# Mutating a nanobody against a ribbon-helix-helix antitoxin

The target is a ribbon-helix-helix domain protein from Oscillospiraceae, the antitoxin component of a toxin-antitoxin system.

Target sequence: MNNPVTTREWIGRRRLRASVDRTLGVKVPKAVFDEAEAYARRKMAFQNEVLGLDRGDEYLKLLIPDVIREMALAARYDGRRATA

Starting nanobody binder, numbered sequentially along the chain: QVQLVEYGGGSVQAGGYLRLSCVASGSLSGLEAVGWYRQAPGKERELVASISREGSTRYADSVKGRFTISRDNAKNTVYLQMNSLKPEDTAVYYCAADLPRSPRPEYWGQGTQVTVSS

Predicted complex (target, then binder):
Amino acid sequence: MNNPVTTREWIGRRRLRASVDRTLGVKVPKAVFDEAEAYARRKMAFQNEVLGLDRGDEYLKLLIPDVIREMALAARYDGRRATA
Amino acid sequence: QVQLVEYGGGSVQAGGYLRLSCVASGSLSGLEAVGWYRQAPGKERELVASISREGSTRYADSVKGRFTISRDNAKNTVYLQMNSLKPEDTAVYYCAADLPRSPRPEYWGQGTQVTVSS
């Protein structure tokens, strides 16, 4: 079965994005959400493998906002590294 | 910027032992999970041992009882003690870690070669 994006996957990602917006209190631009989701899913996959866990979308609802916050913080510090 | 560097690889006879170190530059107070992986020629990379931030450990069946993972947070180091080495343990060994307070996925070391001769 070749199923790159199913209706179920699309609905799941939309609900996840809405949850992230609610947690952060802002509407996150799609590009920022997409990048953060990709990072978070890879981080979660590694944690699941190494720690023997089976975390899923409920964990991503927590992890993605944290990733977005760290992305914003890293960009701010990167802008300041030339002066340090 | 965080870097992981593996130390302690080398060549030993079967039945011998080696101790690998994974040293992280930067703050390690936040390492979430650390795993030792290995990759032999022509094979896929596999997880052999892992340790959580809290110190919980896991091992692949193939190394259980022979390998011990430990961590020293004061030294920003994770160790892999490898005892009763077999030729089948010959591989490049990598450490990898997830970092809290980083958006990036896990970090990987460059690897260290372990060769076990009959």
């Amino acid at each position: 079965m070749n199923n790159p994006v199913t209706t179920r996957e699309w609905i799941g990602r939309r609900r996840l994005r809405a949850s992230v917006d609610r947690t952060l209190g802002v509407k996150v631009p799609k590009a920022v959400f997409d990048e953060a989701e990709a990072y978070a899913r890879r981080k979660m996959a590694f944690q699941n493998e190494v720690l023997g866990l089976d975390r899923g979308d409920e964990y991503l609802k927590l992890l993605i906002p944290d990733v977005i916050r760290e992305m914003a913080l890293a960009a701010r510090y990167d802008g300041r590294r030339a002066t340090a | 910027q965080v870097q992981l560097v593996e130390y302690g690889g080398g060549s030993v006879q079967a039945g011998g032992y080696l101790r690998l170190s994974c040293v992280a530059s930067g703050s390690l107070s936040g390492l979430e999970a650390v795993g030792w992986y290995r990759q032999a020629p022509g094979k896929e990379r596999e997880l052999v041992a892992s340790i959580s931030r809290e110190g919980s450990t896991r091992y692949a069946d193939s190394v259980k009882g022979r390998f011990t993972i430990s961590r020293d947070n004061a030294k920003n180091t994770v160790y892999l003690q490898m005892n009763s080495l077999k030729p089948e343990d010959t591989a490049v060994y990598y450490c990898a870690a997830d970092l809290p307070r980083s958006p990036r996925p896990e970090y990987w070391g460059q690897g260290t070669q372990v060769t076990v001769s009959s």

Every structure and outcome here is computed, so the verdicts reflect predictions rather than measured affinities.

## Round 1

The starting design is the template, the best binder so far. For D to N at position 98, L to N at 99 and R to S at 101, all in CDR3, the model expects binding to fall sharply.

In the template, D98 forms a salt bridge with target K43, hydrogen-bonds to Q47 and rests against F46. The binder's L99 reaches K43 through its backbone, and its R101 lies against target E70. The variant has no reliable placement, so the lost charges are only possible causes.

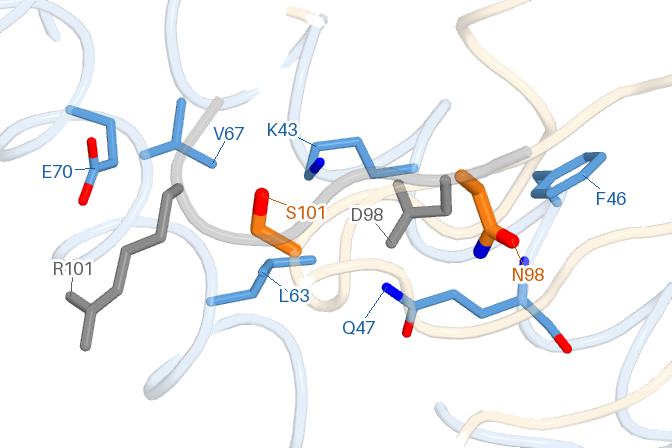
D to N at 98 and R to S at 101, overlaid on the earlier pose near target K43, F46, Q47 and E70, with old side chains gray, new ones orange and target residues blue. The close-ups each come from a single predicted structure, whose polar contacts are dashed; a bond that most other predictions lack is treated as absent in the text.

## Round 2

Next to the template, the variant with A to Y at position 97, D to E at 98 and L to E at 99 is predicted to bind much worse.

The binder's A97 only grazes target F46, and tyrosine needs far more room. Glutamate keeps the charge at 98 and adds another at 99. The model cannot settle on a complex, leaving the effects of bulk and charge unresolved.

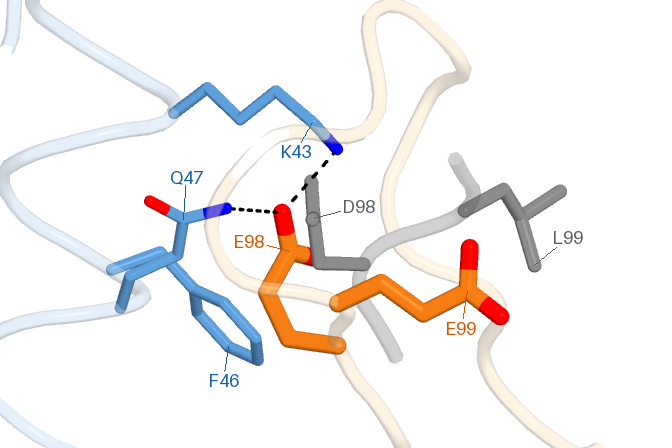
D to E at 98 and L to E at 99, with target K43, F46 and Q47.

## Round 3

With G to N at position 35, R to K at 58 and R to E at 101, the modelled binder holds the target far less firmly.

The binder's G35, in CDR1, skims target V50, while its R58, in CDR2, lies against L51 and G52. Asparagine would put a polar group beside the valine, and glutamate at 101 could repel target E70. Both ideas remain conjecture, since the docking is uncertain.

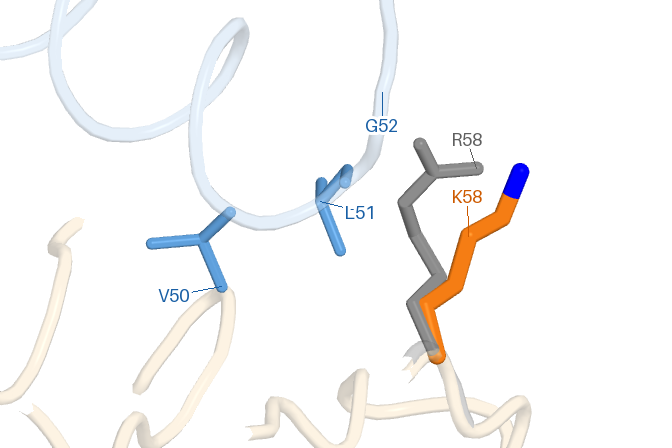
R to K at 58, overlaid on the earlier pose beside target V50, L51 and G52.

## Round 4

The predicted interaction of the variant with R to Y at position 58, D to N at 98 and R to E at 101 loses much of the template's strength.

A ring replaces the flexible arginine beside target L51 and G52, and the acid facing target K43 becomes neutral. Position 101 again reverses charge. No trustworthy arrangement emerges to show which matters most.

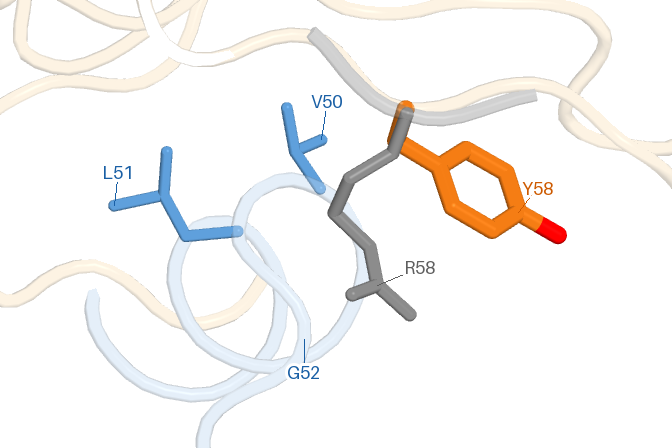
R to Y at 58, overlaid on the earlier pose near target V50, L51 and G52.

## Round 5

For D to E at position 98 alone, the model expects a steep drop in binding.

Glutamate is just one methylene longer than aspartate, yet the variant cannot be placed with confidence. Keeping the charge is evidently insufficient. The space beside target K43, F46 and Q47 may suit a shorter side chain. This mutation could also account for round 2.

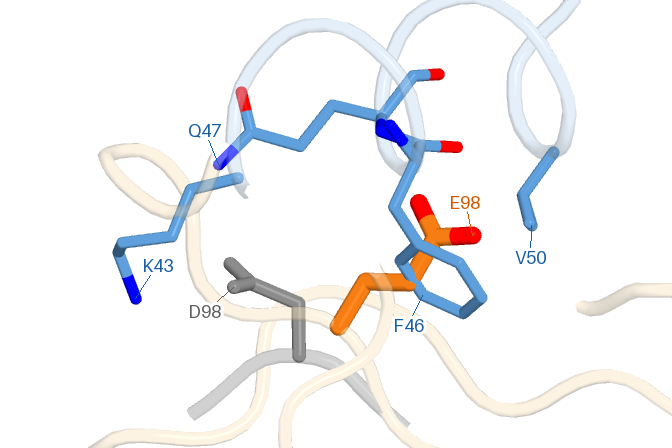
D to E at 98, overlaid on the earlier pose among target K43, F46, Q47 and V50.

## Round 6

Compared with the template, the variant with G to S at position 35, A to F at 96 and S to A at 102 binds much worse in the prediction.

The binder's A96, in CDR3, already touches target F46, so a phenylalanine might crowd it. Binder S102 bonds to target K43 through its backbone, which alanine could also do, and serine adds a hydroxyl near target V50. Without a dependable model of the complex, the cause stays open.

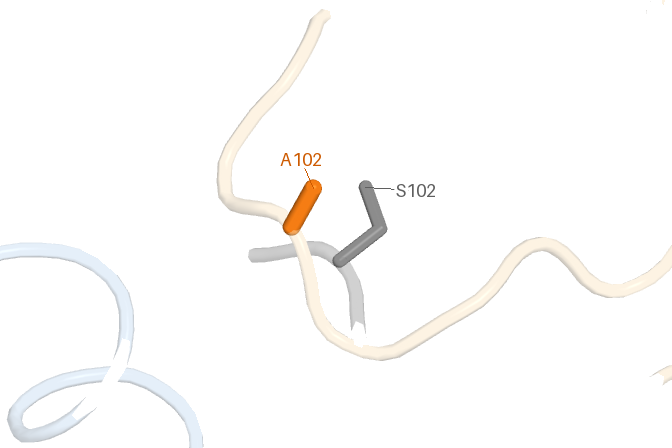
S to A at 102, with no target residue near enough to draw.

## Round 7

With V to F at position 34, S to P at 50 and L to H at 99, the binder's computed hold on the target is far weaker.

The binder's S50, in CDR2, touches target V50 and hydrogen-bonds to its backbone. Proline has no hydrogen-bond donor and can distort a strand. Binder V34 hardly meets the target, so a ring there might instead disturb the nanobody's own fold. The variant's position is too uncertain to check either idea.

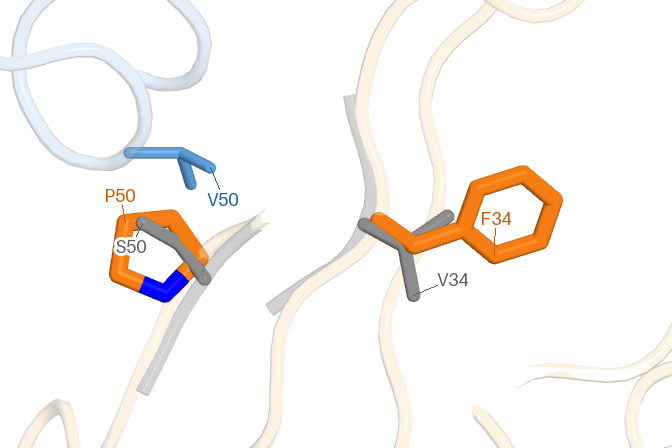
S to P at 50 and V to F at 34, overlaid on the earlier pose by target V50.

## Round 8

The interaction modelled for G to H at position 35, A to Y at 97 and L to Y at 99 loses strength against the template.

Each mutation introduces a ring, and those at 35 and 97 replace tiny residues at the edge of target V50 and F46. Crowding is plausible, although no convincing binding mode appears. Nothing in the contacts explains why this decline is milder than the earlier ones.

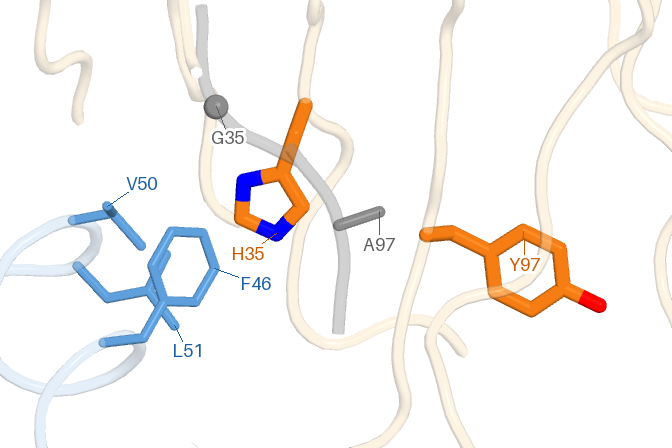
G to H at 35 and A to Y at 97, with target F46, V50 and L51.

## Round 9

For R to Y at position 58, D to Y at 98 and P to L at 103, the model expects binding to fall heavily.

The binder's P103, in CDR3, nestles against target Y39, E70 and M71. Leucine removes its constraint on the loop, while tyrosine at 98 trades the acid for a bulky ring. The predicted placement is unreliable, and the mutations cannot be judged separately.

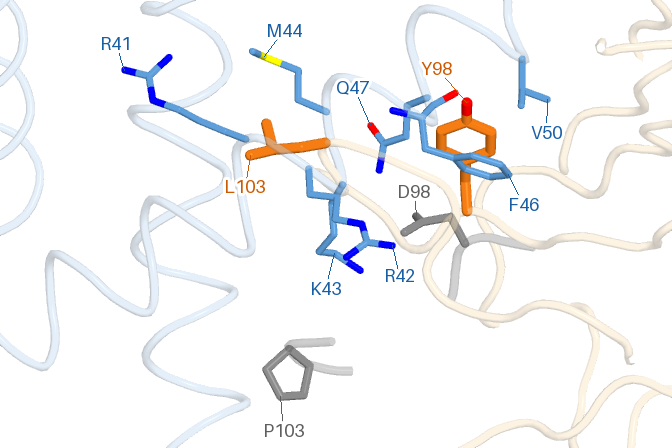
P to L at 103 and D to Y at 98, overlaid on the earlier pose near target R42, K43, F46 and Q47.

## Round 10

Next to the template, the variant with only R to Y at position 58 is expected to bind far worse.

This change suffices to leave the model without a clear docking, and it may have contributed in rounds 4 and 9. The target loop around G52 perhaps accommodates a flexible, positive arginine more easily than a rigid ring.

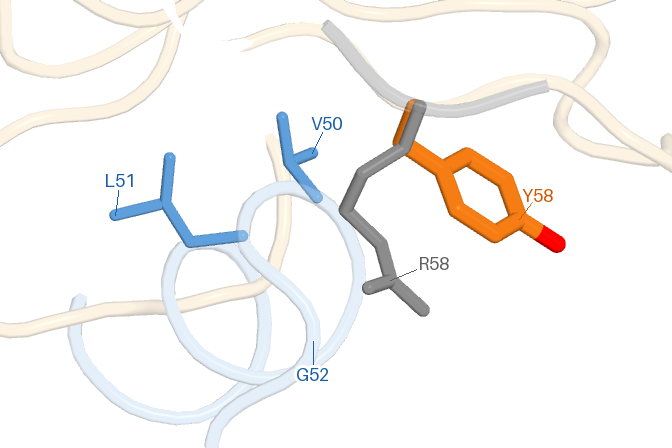
R to Y at 58 alone, overlaid on the earlier pose with target V50, L51 and G52.

## Round 11

With G to A at position 35, D to V at 98 and L to I at 99, the binder is predicted to hold the target more firmly. This variant becomes the template.

Binder A35 now sits against target V50, which glycine only skimmed. Binder V98 gives up the salt bridge to target K43 and the hydrogen bond to Q47, but touches V50 as well as F46 and Q47. Binder I99 loses the backbone bond to K43 and just brushes Q47.

Elsewhere, binder E32 gains a salt bridge with target R55, binder Y37 reaches V50, and binder R58 bonds to the backbone of E49. The binder's A96, P103 and P105 lose contact with target F46, M71 and R42, respectively. Closer nonpolar packing around target V50 may outweigh these losses, though no single mutation can take the credit.

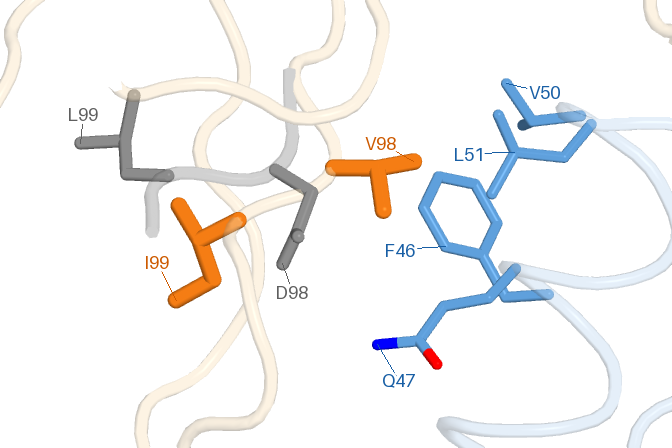
D to V at 98 and L to I at 99, with the old binder overlaid on the new pose beside target F46, Q47, V50 and L51.

## Round 12

With P to L at position 105, the computed interaction is much weaker than the new template's.

The binder's P105, in CDR3, lightly touches target Y39 and K43. L105 lies against Y39 and makes a backbone hydrogen bond to it, but binder R101 loses target L63. Added local contact therefore does not ensure a gain. Proline may serve mainly to shape the loop.

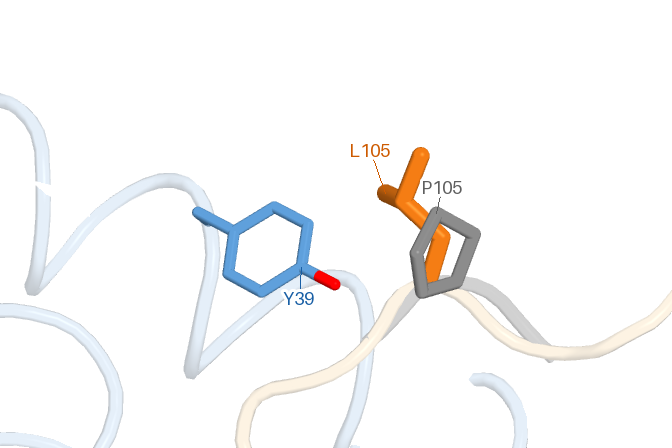
P to L at 105, beside target Y39.

## Round 13

For P to S at position 103, the model expects binding to fall.

In the current template, P103 lies against target D66, V67 and E70 and makes a backbone hydrogen bond to Y39. Serine keeps all of these, yet binder R101 again loses target L63. A more flexible loop may position that neighbour less well.

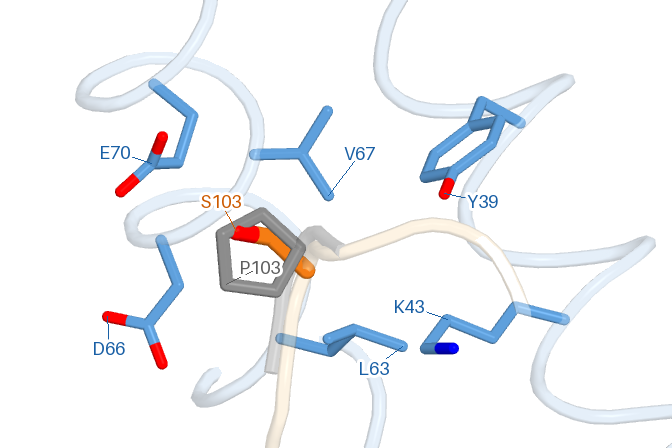
P to S at 103, with target Y39, L63, D66, V67 and E70.

## Round 14

Against the template, the variant with S to N at position 50, R to S at 101 and R to K at 104 is predicted to bind much worse.

The template's R101 stretches along target Y59, L62 and L63 and forms a salt bridge with D66, a span too long for serine. Binder S50 bonds to the backbone of target V50, and binder R104 uses its own backbone to bond to K43. The variant finds no secure placement, so blame cannot be divided.

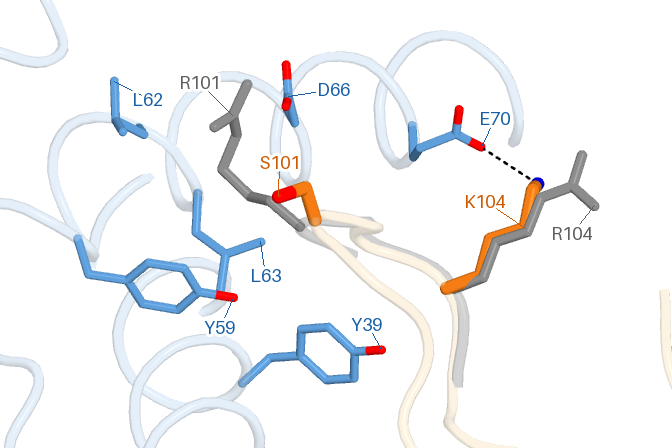
R to S at 101 and R to K at 104, near target Y39, Y59, L62, L63, D66 and E70.

## Round 15

With V to E at position 98, R to D at 101 and S to G at 102, the modelled binder grips the target far less firmly.

E98 restores the salt bridge to target K43 and the hydrogen bond to Q47, but leaves V50. D101 makes no stable contact, perhaps because it is short and shares the charge of target D66. G102 loses the backbone bond to K43.

The binder's A96 and P105 pick up contacts, while its E32, Y37 and P103 lose target R55, F46 and D66, respectively. The recovered polar bonds appear unable to offset the combined losses.

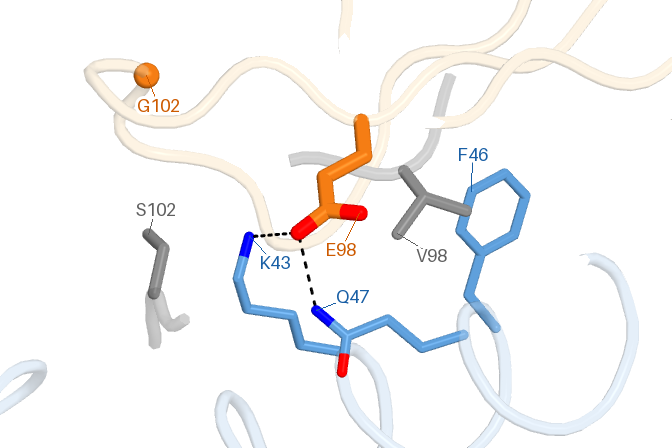
V to E at 98 and S to G at 102, with the old binder overlaid on the new pose near target K43, F46 and Q47.

## Round 16

The interaction predicted for P to L at position 103 loses a great deal of strength against the template.

Leucine still touches target D66 and E70, but loses V67 and the backbone bond to Y39. Binder R101 also slips off target Y59 and L63. Since both serine and leucine disturb R101, proline probably organizes this stretch, and leucine's bulk may add to the cost.

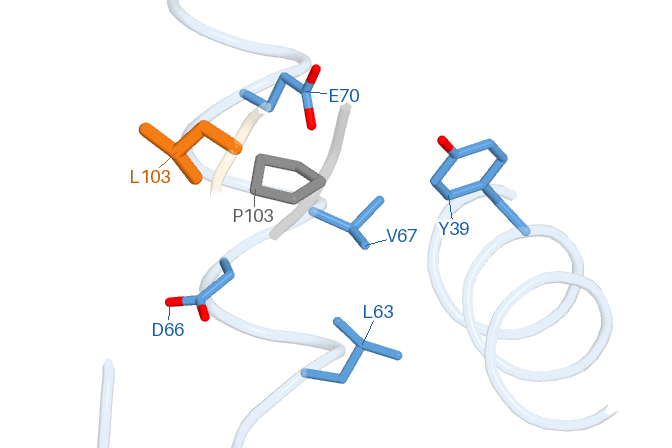
P to L at 103, among target Y39, L63, D66, V67 and E70.

## Round 17

For R to Y at position 101, the model expects binding to rise, and the variant becomes the template.

Y101 keeps arginine's contacts with target Y59, L62 and L63. It exchanges the D66 salt bridge for a hydrogen bond and adds another to the backbone of L62. Binder A96 also regains target F46. The likely explanation is that a ring suits this nonpolar patch while the hydroxyl satisfies its polar edge. This mutation stands alone, so the gain belongs to it.

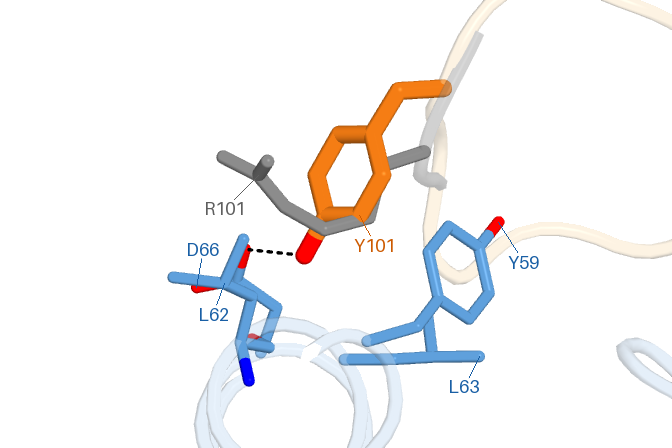
R to Y at 101, against target Y59, L62, L63 and D66.

## Round 18

Next to the updated template, the variant with E to N at position 32 is computed to bind far worse.

The binder's E32, in CDR1, now makes only glancing contact with target L51 and R55, yet replacing it leaves the docking uncertain. Such light contacts do not explain so large an effect. Attraction to R55, seen as a salt bridge in round 11, may still matter.

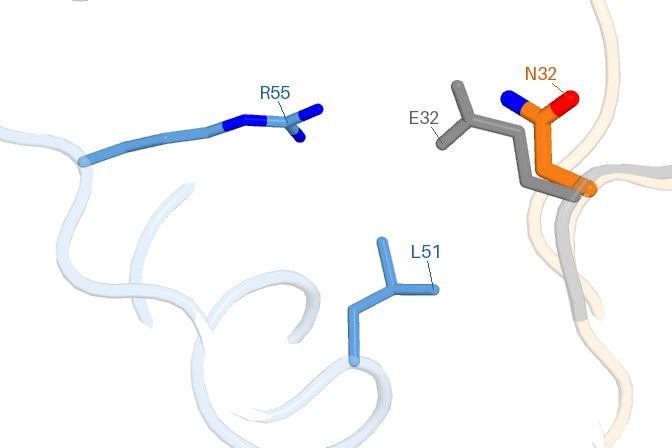
E to N at 32, overlaid on the earlier pose near target L51 and R55.

## Round 19

With R to P at position 104, the binder is expected to hold the target much less firmly.

The template's R104 makes backbone hydrogen bonds to target Y39 and K43 and a salt bridge with E70. Proline, lacking both the charge and a backbone NH, merely grazes Y39. Binder Y101 loses target L63 and its bond to L62, and binder P103 loses its bond to Y39. The disruption seems to spread along the loop.

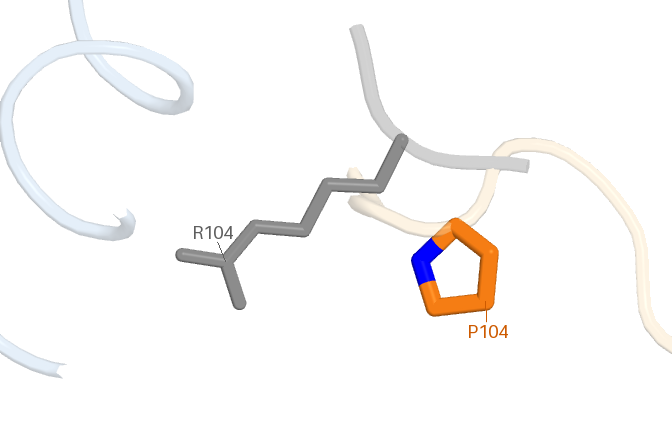
R to P at 104, with the old binder overlaid on the new pose and no target residue near enough to draw.

## The best design

The best design is the round 17 template, carrying G to A at position 35, D to V at 98, L to I at 99 and R to Y at 101. It is predicted to bind far better than the start, with a confidently modelled interface.

Final sequence: QVQLVEYGGGSVQAGGYLRLSCVASGSLSGLEAVAWYRQAPGKERELVASISREGSTRYADSVKGRFTISRDNAKNTVYLQMNSLKPEDTAVYYCAAVIPYSPRPEYWGQGTQVTVSS

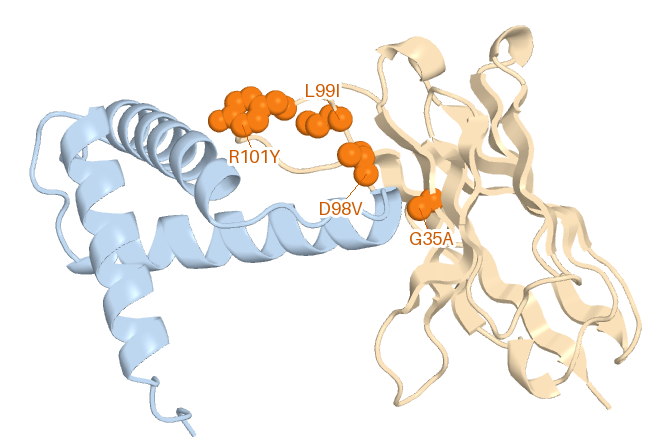
The final complex, with the target pale blue, the binder pale orange and side chains that differ from the start as orange spheres.

## What this target wants

The predictions favor compact nonpolar side chains around target F46, V50 and L51, supplied by binder A33, A35, A96 and V98. The support for A35 and V98 comes jointly with I99. Framework residues complete this surface, with binder Y37 and W108 against target F46, and binder Y37 and L47 against E49.

At target Y59, L62, L63 and D66, the model prefers a ring that can also hydrogen-bond, as binder Y101 does. It favors keeping the binder's P103 and P105, probably for loop shape, along with the backbone bonds from 102 to 104 that reach target Y39 and K43. Polar anchors in the final model link binder R104 to target E70, binder E106 to K43 and Q47, and binder S50 to the backbone of V50.

Taken singly, the predictions argue against glutamate at binder position 98, tyrosine at 58, asparagine at 32, proline at 104, serine or leucine at 103, and leucine at 105. Serine or an acid at 101 and rings at 35, 96 or 97 also fare poorly, though only ever tested in combination.